# Nanobody substitutions against a DUF1934 domain-containing protein

A loop tryptophan marked the binding site on this target, a DUF1934 domain-containing protein from an Erysipelotrichaceae bacterium. Hydrophobic strand residues and a loop rich in charged side chains also faced the binder, a 120-residue nanobody. All structures and outcomes here came from computation, and no affinity was measured.

Target sequence: MGSHSIVVHIQIIDHLDREPTQSYECSALYHDQPLSLSYLEKDQTTKVNLILNETEWILHRDAQWQTHIIFQLNGSGTFRVISDQGEMRGQVKILKHHIDAHQLSITYKLIMEDSVITYQTLTYTMKGAQA

Starting nanobody: QVQLQESGGGLVQAGGSLRLSCAASGSISRLIIVDWDRQAPGKQRELVATILGKRVARYADSVKGRFTISRDNAKNTVYLQMNSLKPEDTAVYYCNAAEVEEDDSTVTYWGQGTQVTVSS

Residues were numbered sequentially along each chain, without an antibody numbering scheme. Each trial was built on and compared with the current lead, initially the starting nanobody.

## Trial 1: N96D

The binder's N96, in CDR3, only grazed target R18. Changing it to aspartate was expected to reduce affinity sharply, and the substitution was dropped. No reliable pose emerged. An acid near an arginine might have seemed complementary, and the contacts did not explain the loss.

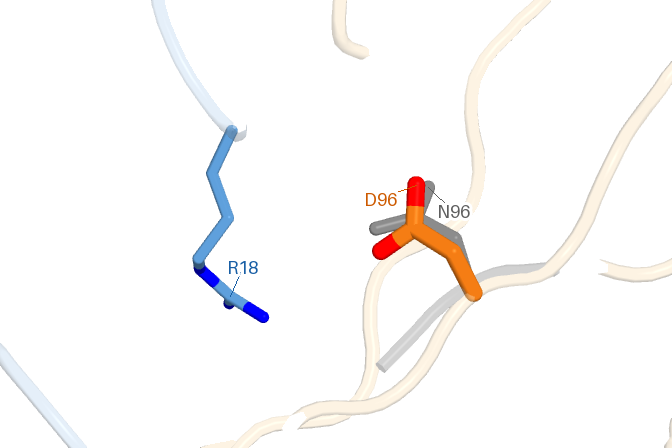
N96D laid onto the earlier design's pose, with the old side chain in gray, the new one in orange and target R18 in blue. Dashes in these pictures mark polar contacts in a single prediction; the discussion ignores those that don't recur across predictions.

## Trial 2: T50Y+A98V

In CDR2, T50 rested against target W65, while A98 in CDR3 touched target L16. A large reduction in affinity was expected for the pair, so the current lead stood. The variant could not be placed confidently on the target. Both side chains had grown, making crowding plausible, but neither could be blamed individually.

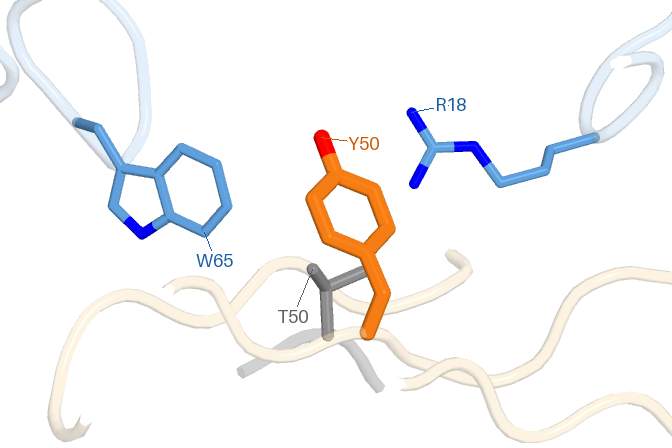
T50Y shown with target R18 and W65.

## Trial 3: L52V+Y59S

CDR2's L52 sat among target W65, V81, M88, M112 and I117, and the backbone of nearby Y59 hydrogen-bonded to target Q64. These substitutions were expected to reduce affinity greatly and were discarded. Again the pose was uncertain. Valine may have underfilled the hydrophobic patch, or losing the tyrosine ring may have unsettled CDR2.

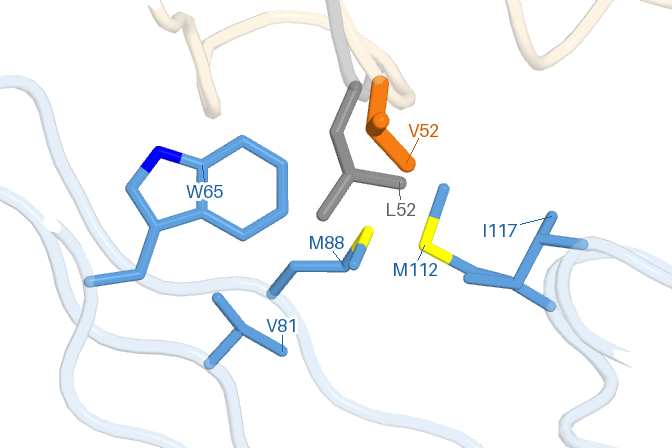
L52V shown with target W65, V81, M88, M112 and I117.

## Trial 4: T108R

T108, in CDR3, made only glancing contact with target L16. Arginine here was expected to enhance affinity, and the variant became the current lead.

R108 hydrogen-bonded to the backbone of target L16, probably because its long side chain could reach a group that threonine could not. That bond apparently outweighed some costs: binder R108 and R58 both lay near the like-charged target R18, and binder T106 lost its packing on target Y119.

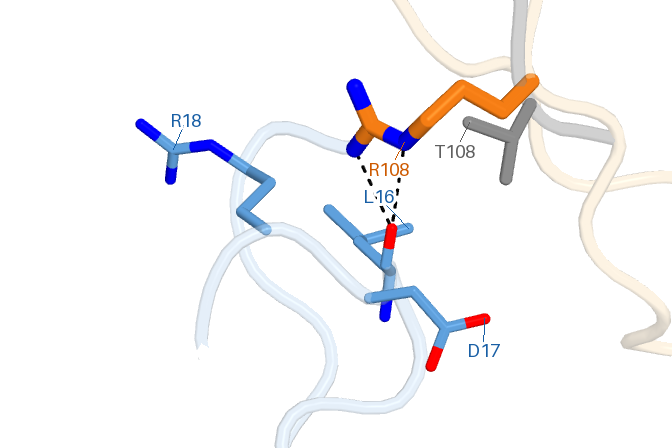
T108R shown with target L16, D17 and R18.

## Trial 5: V56L

The binder's V56, in CDR2, lay against target W65 and M88. Leucine was expected to enhance affinity and was carried forward alongside R108.

L56 kept those contacts and also reached target V81 and G86. The extra carbon likely let it fill more of this hydrophobic surface. Glycine, lacking a side chain, can leave room for such close packing.

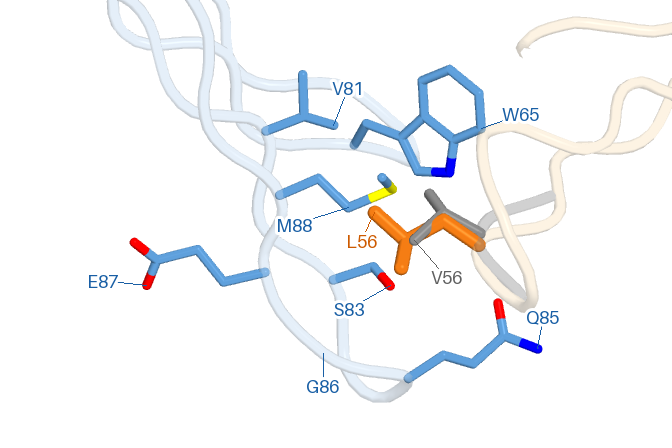
V56L shown with target W65, V81, G86, M88 and their neighbors.

## Trial 6: I32V+G53H

I32 in CDR1 packed against target M112, E113, S115 and I117, whereas G53 in CDR2 just brushed target M88. Together the substitutions were expected to reduce affinity, and neither was kept.

V32 no longer reached target E113, while H53 hydrogen-bonded to that glutamate and packed on target M88. The new bond seemingly failed to offset either the smaller side chain at 32 or the loss of a flexible glycine.

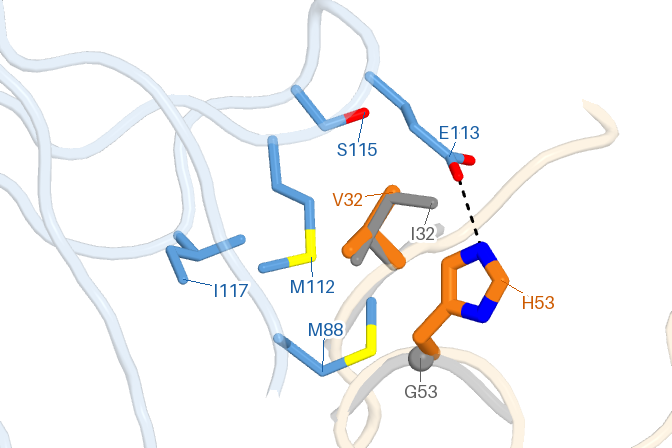
I32V+G53H shown with target M88, M112, E113, S115 and I117.

## Trial 7: T50I

In the current lead, binder T50 hydrogen-bonded to target R18 and touched target W65. Isoleucine was expected to leave affinity about the same and was not adopted in this trial.

I50 packed on target R18 but lost W65, and the binder's framework residue L47 also met R18. Nonpolar contact with the arginine may have roughly compensated for the missing hydrogen bond.

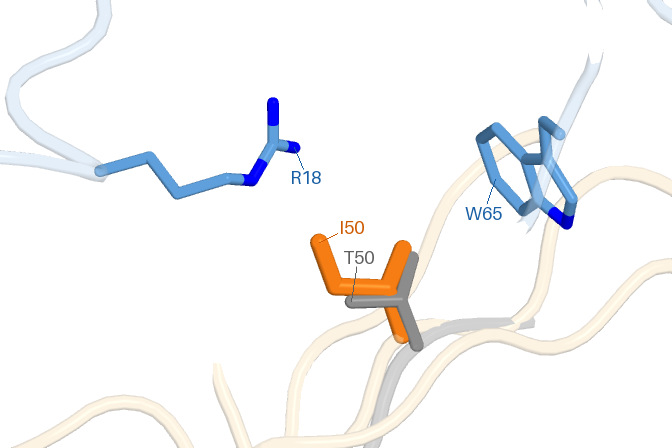
T50I shown with target R18 and W65.

## Trial 8: R58F

CDR2's R58 packed on target Q64 and W65, close to the positive charges of target R18 and R61. Phenylalanine was expected to reduce affinity severely, leaving the current lead unchanged.

F58 still touched target Q64 and W65, but binder L52 lost target V81. Removing a like charge was evidently not sufficient, and these small contact changes did not account for so large a loss.

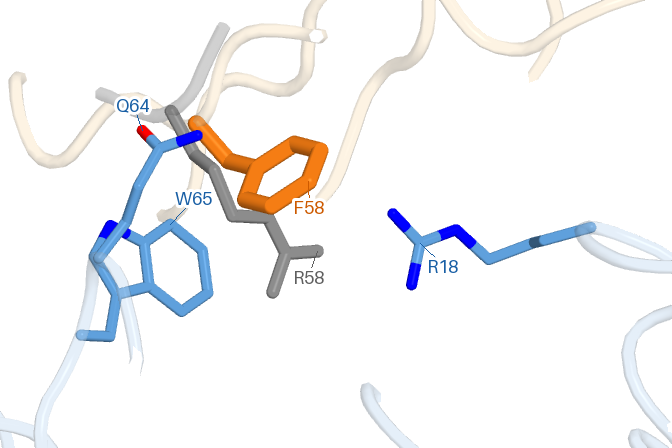
R58F shown with target R18, Q64 and W65.

## Trial 9: T50I+R58W

This trial replaced both binder T50, which touched target R18 and W65, and binder R58, which lay on target Q64 and W65. The combination was expected to enhance affinity. It joined L56 and R108 in the current lead.

W58 packed on target Q64 and W65, and I50 now contacted both R18 and W65. Binder D35 and L47 gained packing on target R18, although binder R55 lost a hydrogen bond to target Q85. Since T50I alone had been neutral, the gain appeared to need tryptophan, whose broad ring may have supported the surrounding packing. R58W was not tested alone, so the two may have worked together.

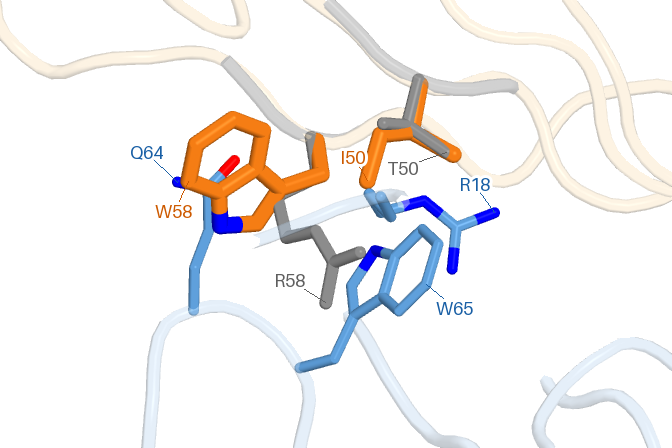
T50I+R58W shown with target R18, Q64 and W65.

## Trial 10: W58F

The binder's W58 lay against target Q64 and W65. Exchanging it for phenylalanine was expected to reduce affinity, so tryptophan stayed.

F58 touched the same residues, but contacts disappeared elsewhere: binder L47 from target R18, binder I50 from target W65, and binder T106 from target Y119. The smaller ring may have held the interface less snugly. Phenylalanine also lacks the side-chain hydrogen-bond donor that arginine and tryptophan share, though no such bond was seen for W58.

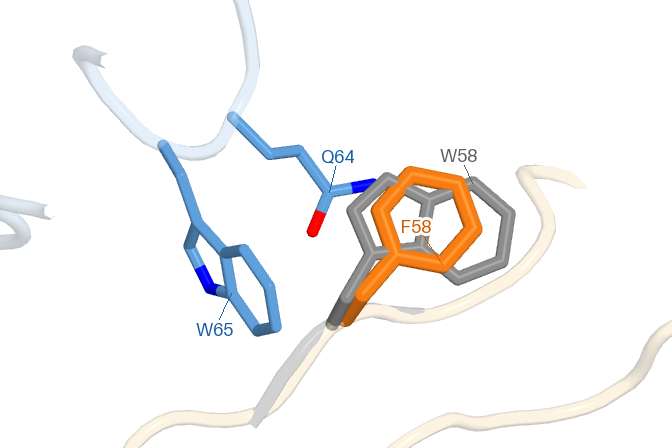
W58F shown with target Q64 and W65.

## Trial 11: I32V+G53T

Binder I32 spanned target M112, E113, S115 and I117, and binder G53 sat at the edge of target M88. A steep reduction in affinity was expected, and the pair was set aside.

V32 retained only target S115, while T53 met target M112. Binder R30 lost its backbone hydrogen bond to target S115, and binder I50 and L52 lost target W65 and V81, respectively. A branched side chain at 53 may have displaced the loops, but its effect could not be separated from that of I32V.

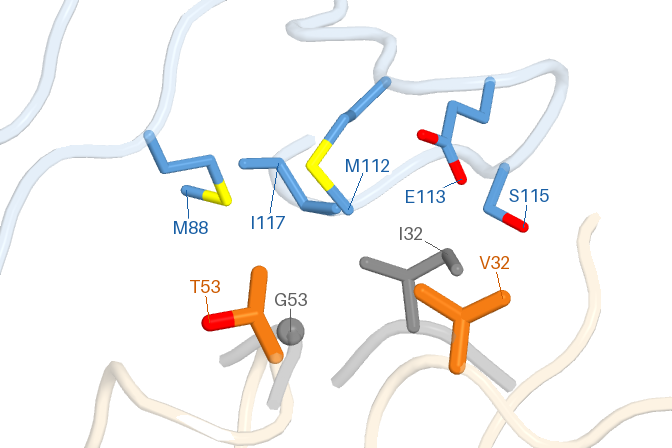
I32V+G53T shown with target M88, M112, E113, S115 and I117.

## Trial 12: L56W

Binder L56 now covered target W65, V81, G86, E87 and M88. Tryptophan in its place was expected to reduce affinity markedly, and leucine was retained.

W56 picked up target Q85 but left W65 and V81. In CDR1, I32 lost target E113 and I117, and R30 lost its bond to target S115. Binder D104 gained a backbone hydrogen bond to target Y119. The ring was probably too bulky for the space leucine filled and shifted the binder.

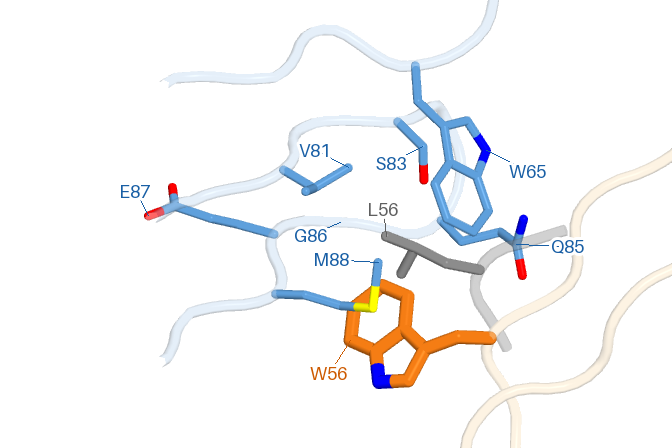
L56W shown with target W65, V81, Q85, G86, E87 and M88.

## Trial 13: I32F

This substitution again concerned binder I32, lying across target M112, E113, S115 and I117. Little change in affinity was expected, and the current lead kept isoleucine.

F32 preserved those contacts and added target M88. However, binder R30 lost its bond to target S115 and binder L52 lost target V81, so the added packing may have been balanced by small losses nearby.

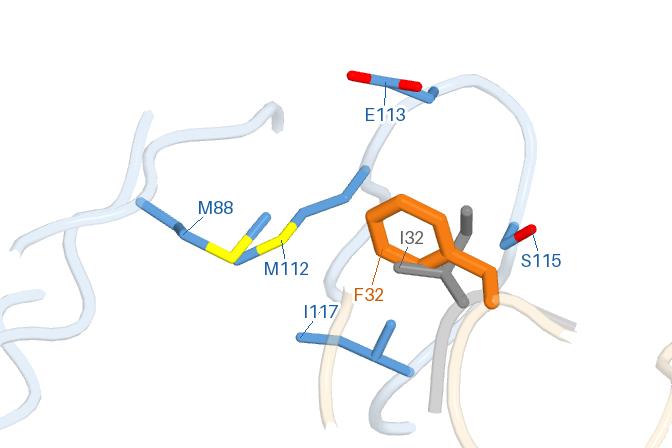
I32F shown with target M88, M112, E113, S115 and I117.

## Trial 14: A98L+V100S

Within CDR3, A98 touched target L16 and V100 packed on target V116 and Y119. The pair was expected to reduce affinity substantially and went no further.

L98 stayed on target L16. S100 kept target V116, adding a backbone-to-backbone hydrogen bond, but lost Y119. Binder E102 gained contacts with target K109 and I111, and binder I33 with target R18. Meanwhile binder T106 lost target H15 and L16, and binder R30 lost target S115. CDR3 seemed to have rearranged, perhaps through crowding at 98, lost hydrophobic surface at 100, or both.

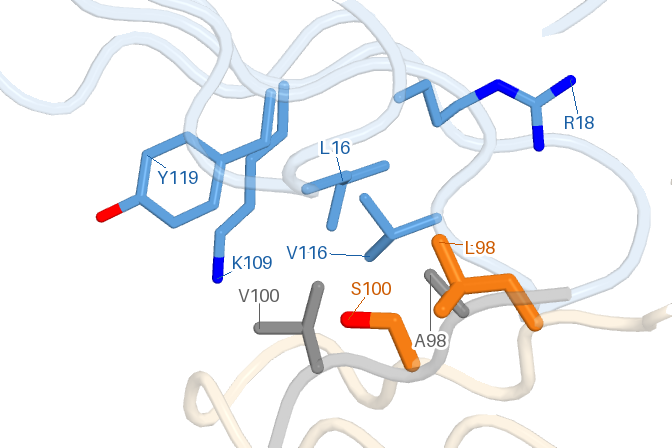
A98L+V100S shown with target L16, R18, K109, V116 and Y119.

## Trial 15: R30G+I32L

In CDR1, the backbone of R30 hydrogen-bonded to target S115, and I32 packed on target M112, E113, S115 and I117. Affinity was expected to remain essentially unchanged, so the current lead was kept.

G30 made no lasting target contact, L32 lost target I117, and binder L52 lost target V81. As with I32F, the outcome suggested that these contacts involving R30 and V81 were dispensable.

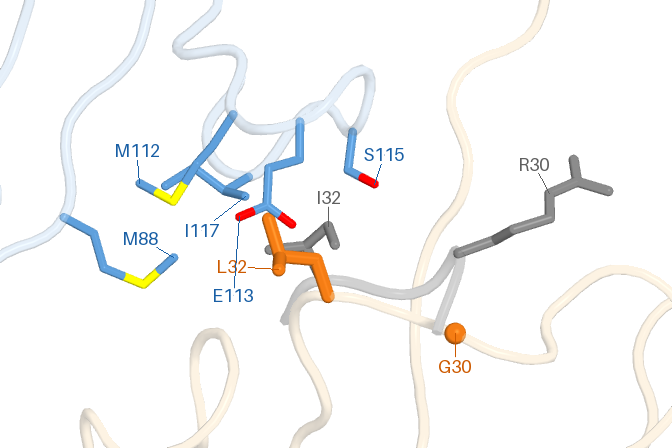
R30G+I32L shown with target M88, M112, E113, S115 and I117.

## The best design

The best design, from trial 9, carried T50I+V56L+R58W+T108R. It had a confidently predicted interface and was expected to enhance affinity greatly over the start.

Final nanobody: QVQLQESGGGLVQAGGSLRLSCAASGSISRLIIVDWDRQAPGKQRELVAIILGKRLAWYADSVKGRFTISRDNAKNTVYLQMNSLKPEDTAVYYCNAAEVEEDDSTVRYWGQGTQVTVSS

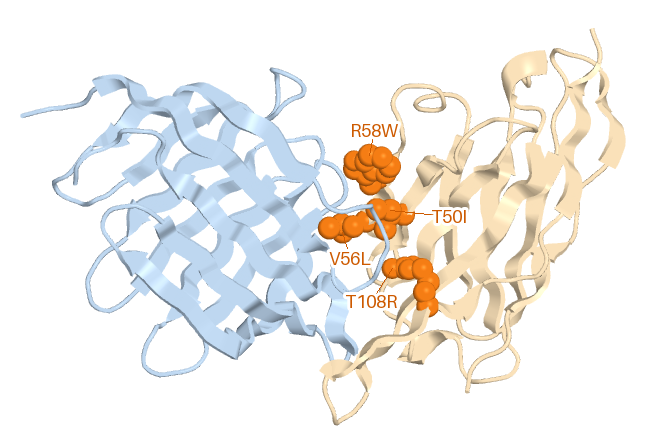
The final complex, with the target in pale blue, the binder in pale orange and the side chains that differ from the start as orange spheres.

## What the predictions favored

The predictions favored a hydrophobic CDR2 gathered around target W65. Binder L52 and L56 covered the patch extending to target V81 and M88, with position 56 preferring leucine to both valine and tryptophan. Position 58 did best as tryptophan, paired with I50.

Target R18 was met by a salt bridge from binder D35 and by packing from binder L47 and I50. Binder R108 was favored despite its charge, probably for reaching the backbone of target L16. Elsewhere in CDR3, the best design kept a small A98, a hydrophobic V100 against target V116 and Y119, T106 bonded to the backbone of target H15, and D104 paired with target K109. Binder position 32 accommodated isoleucine, phenylalanine or, alongside R30G, leucine.

The binder substitutions to avoid were N96D, L56W and phenylalanine at 58. Also disfavored, though only tested as pairs, were T50Y+A98V, L52V+Y59S, A98L+V100S, and I32V with either G53H or G53T.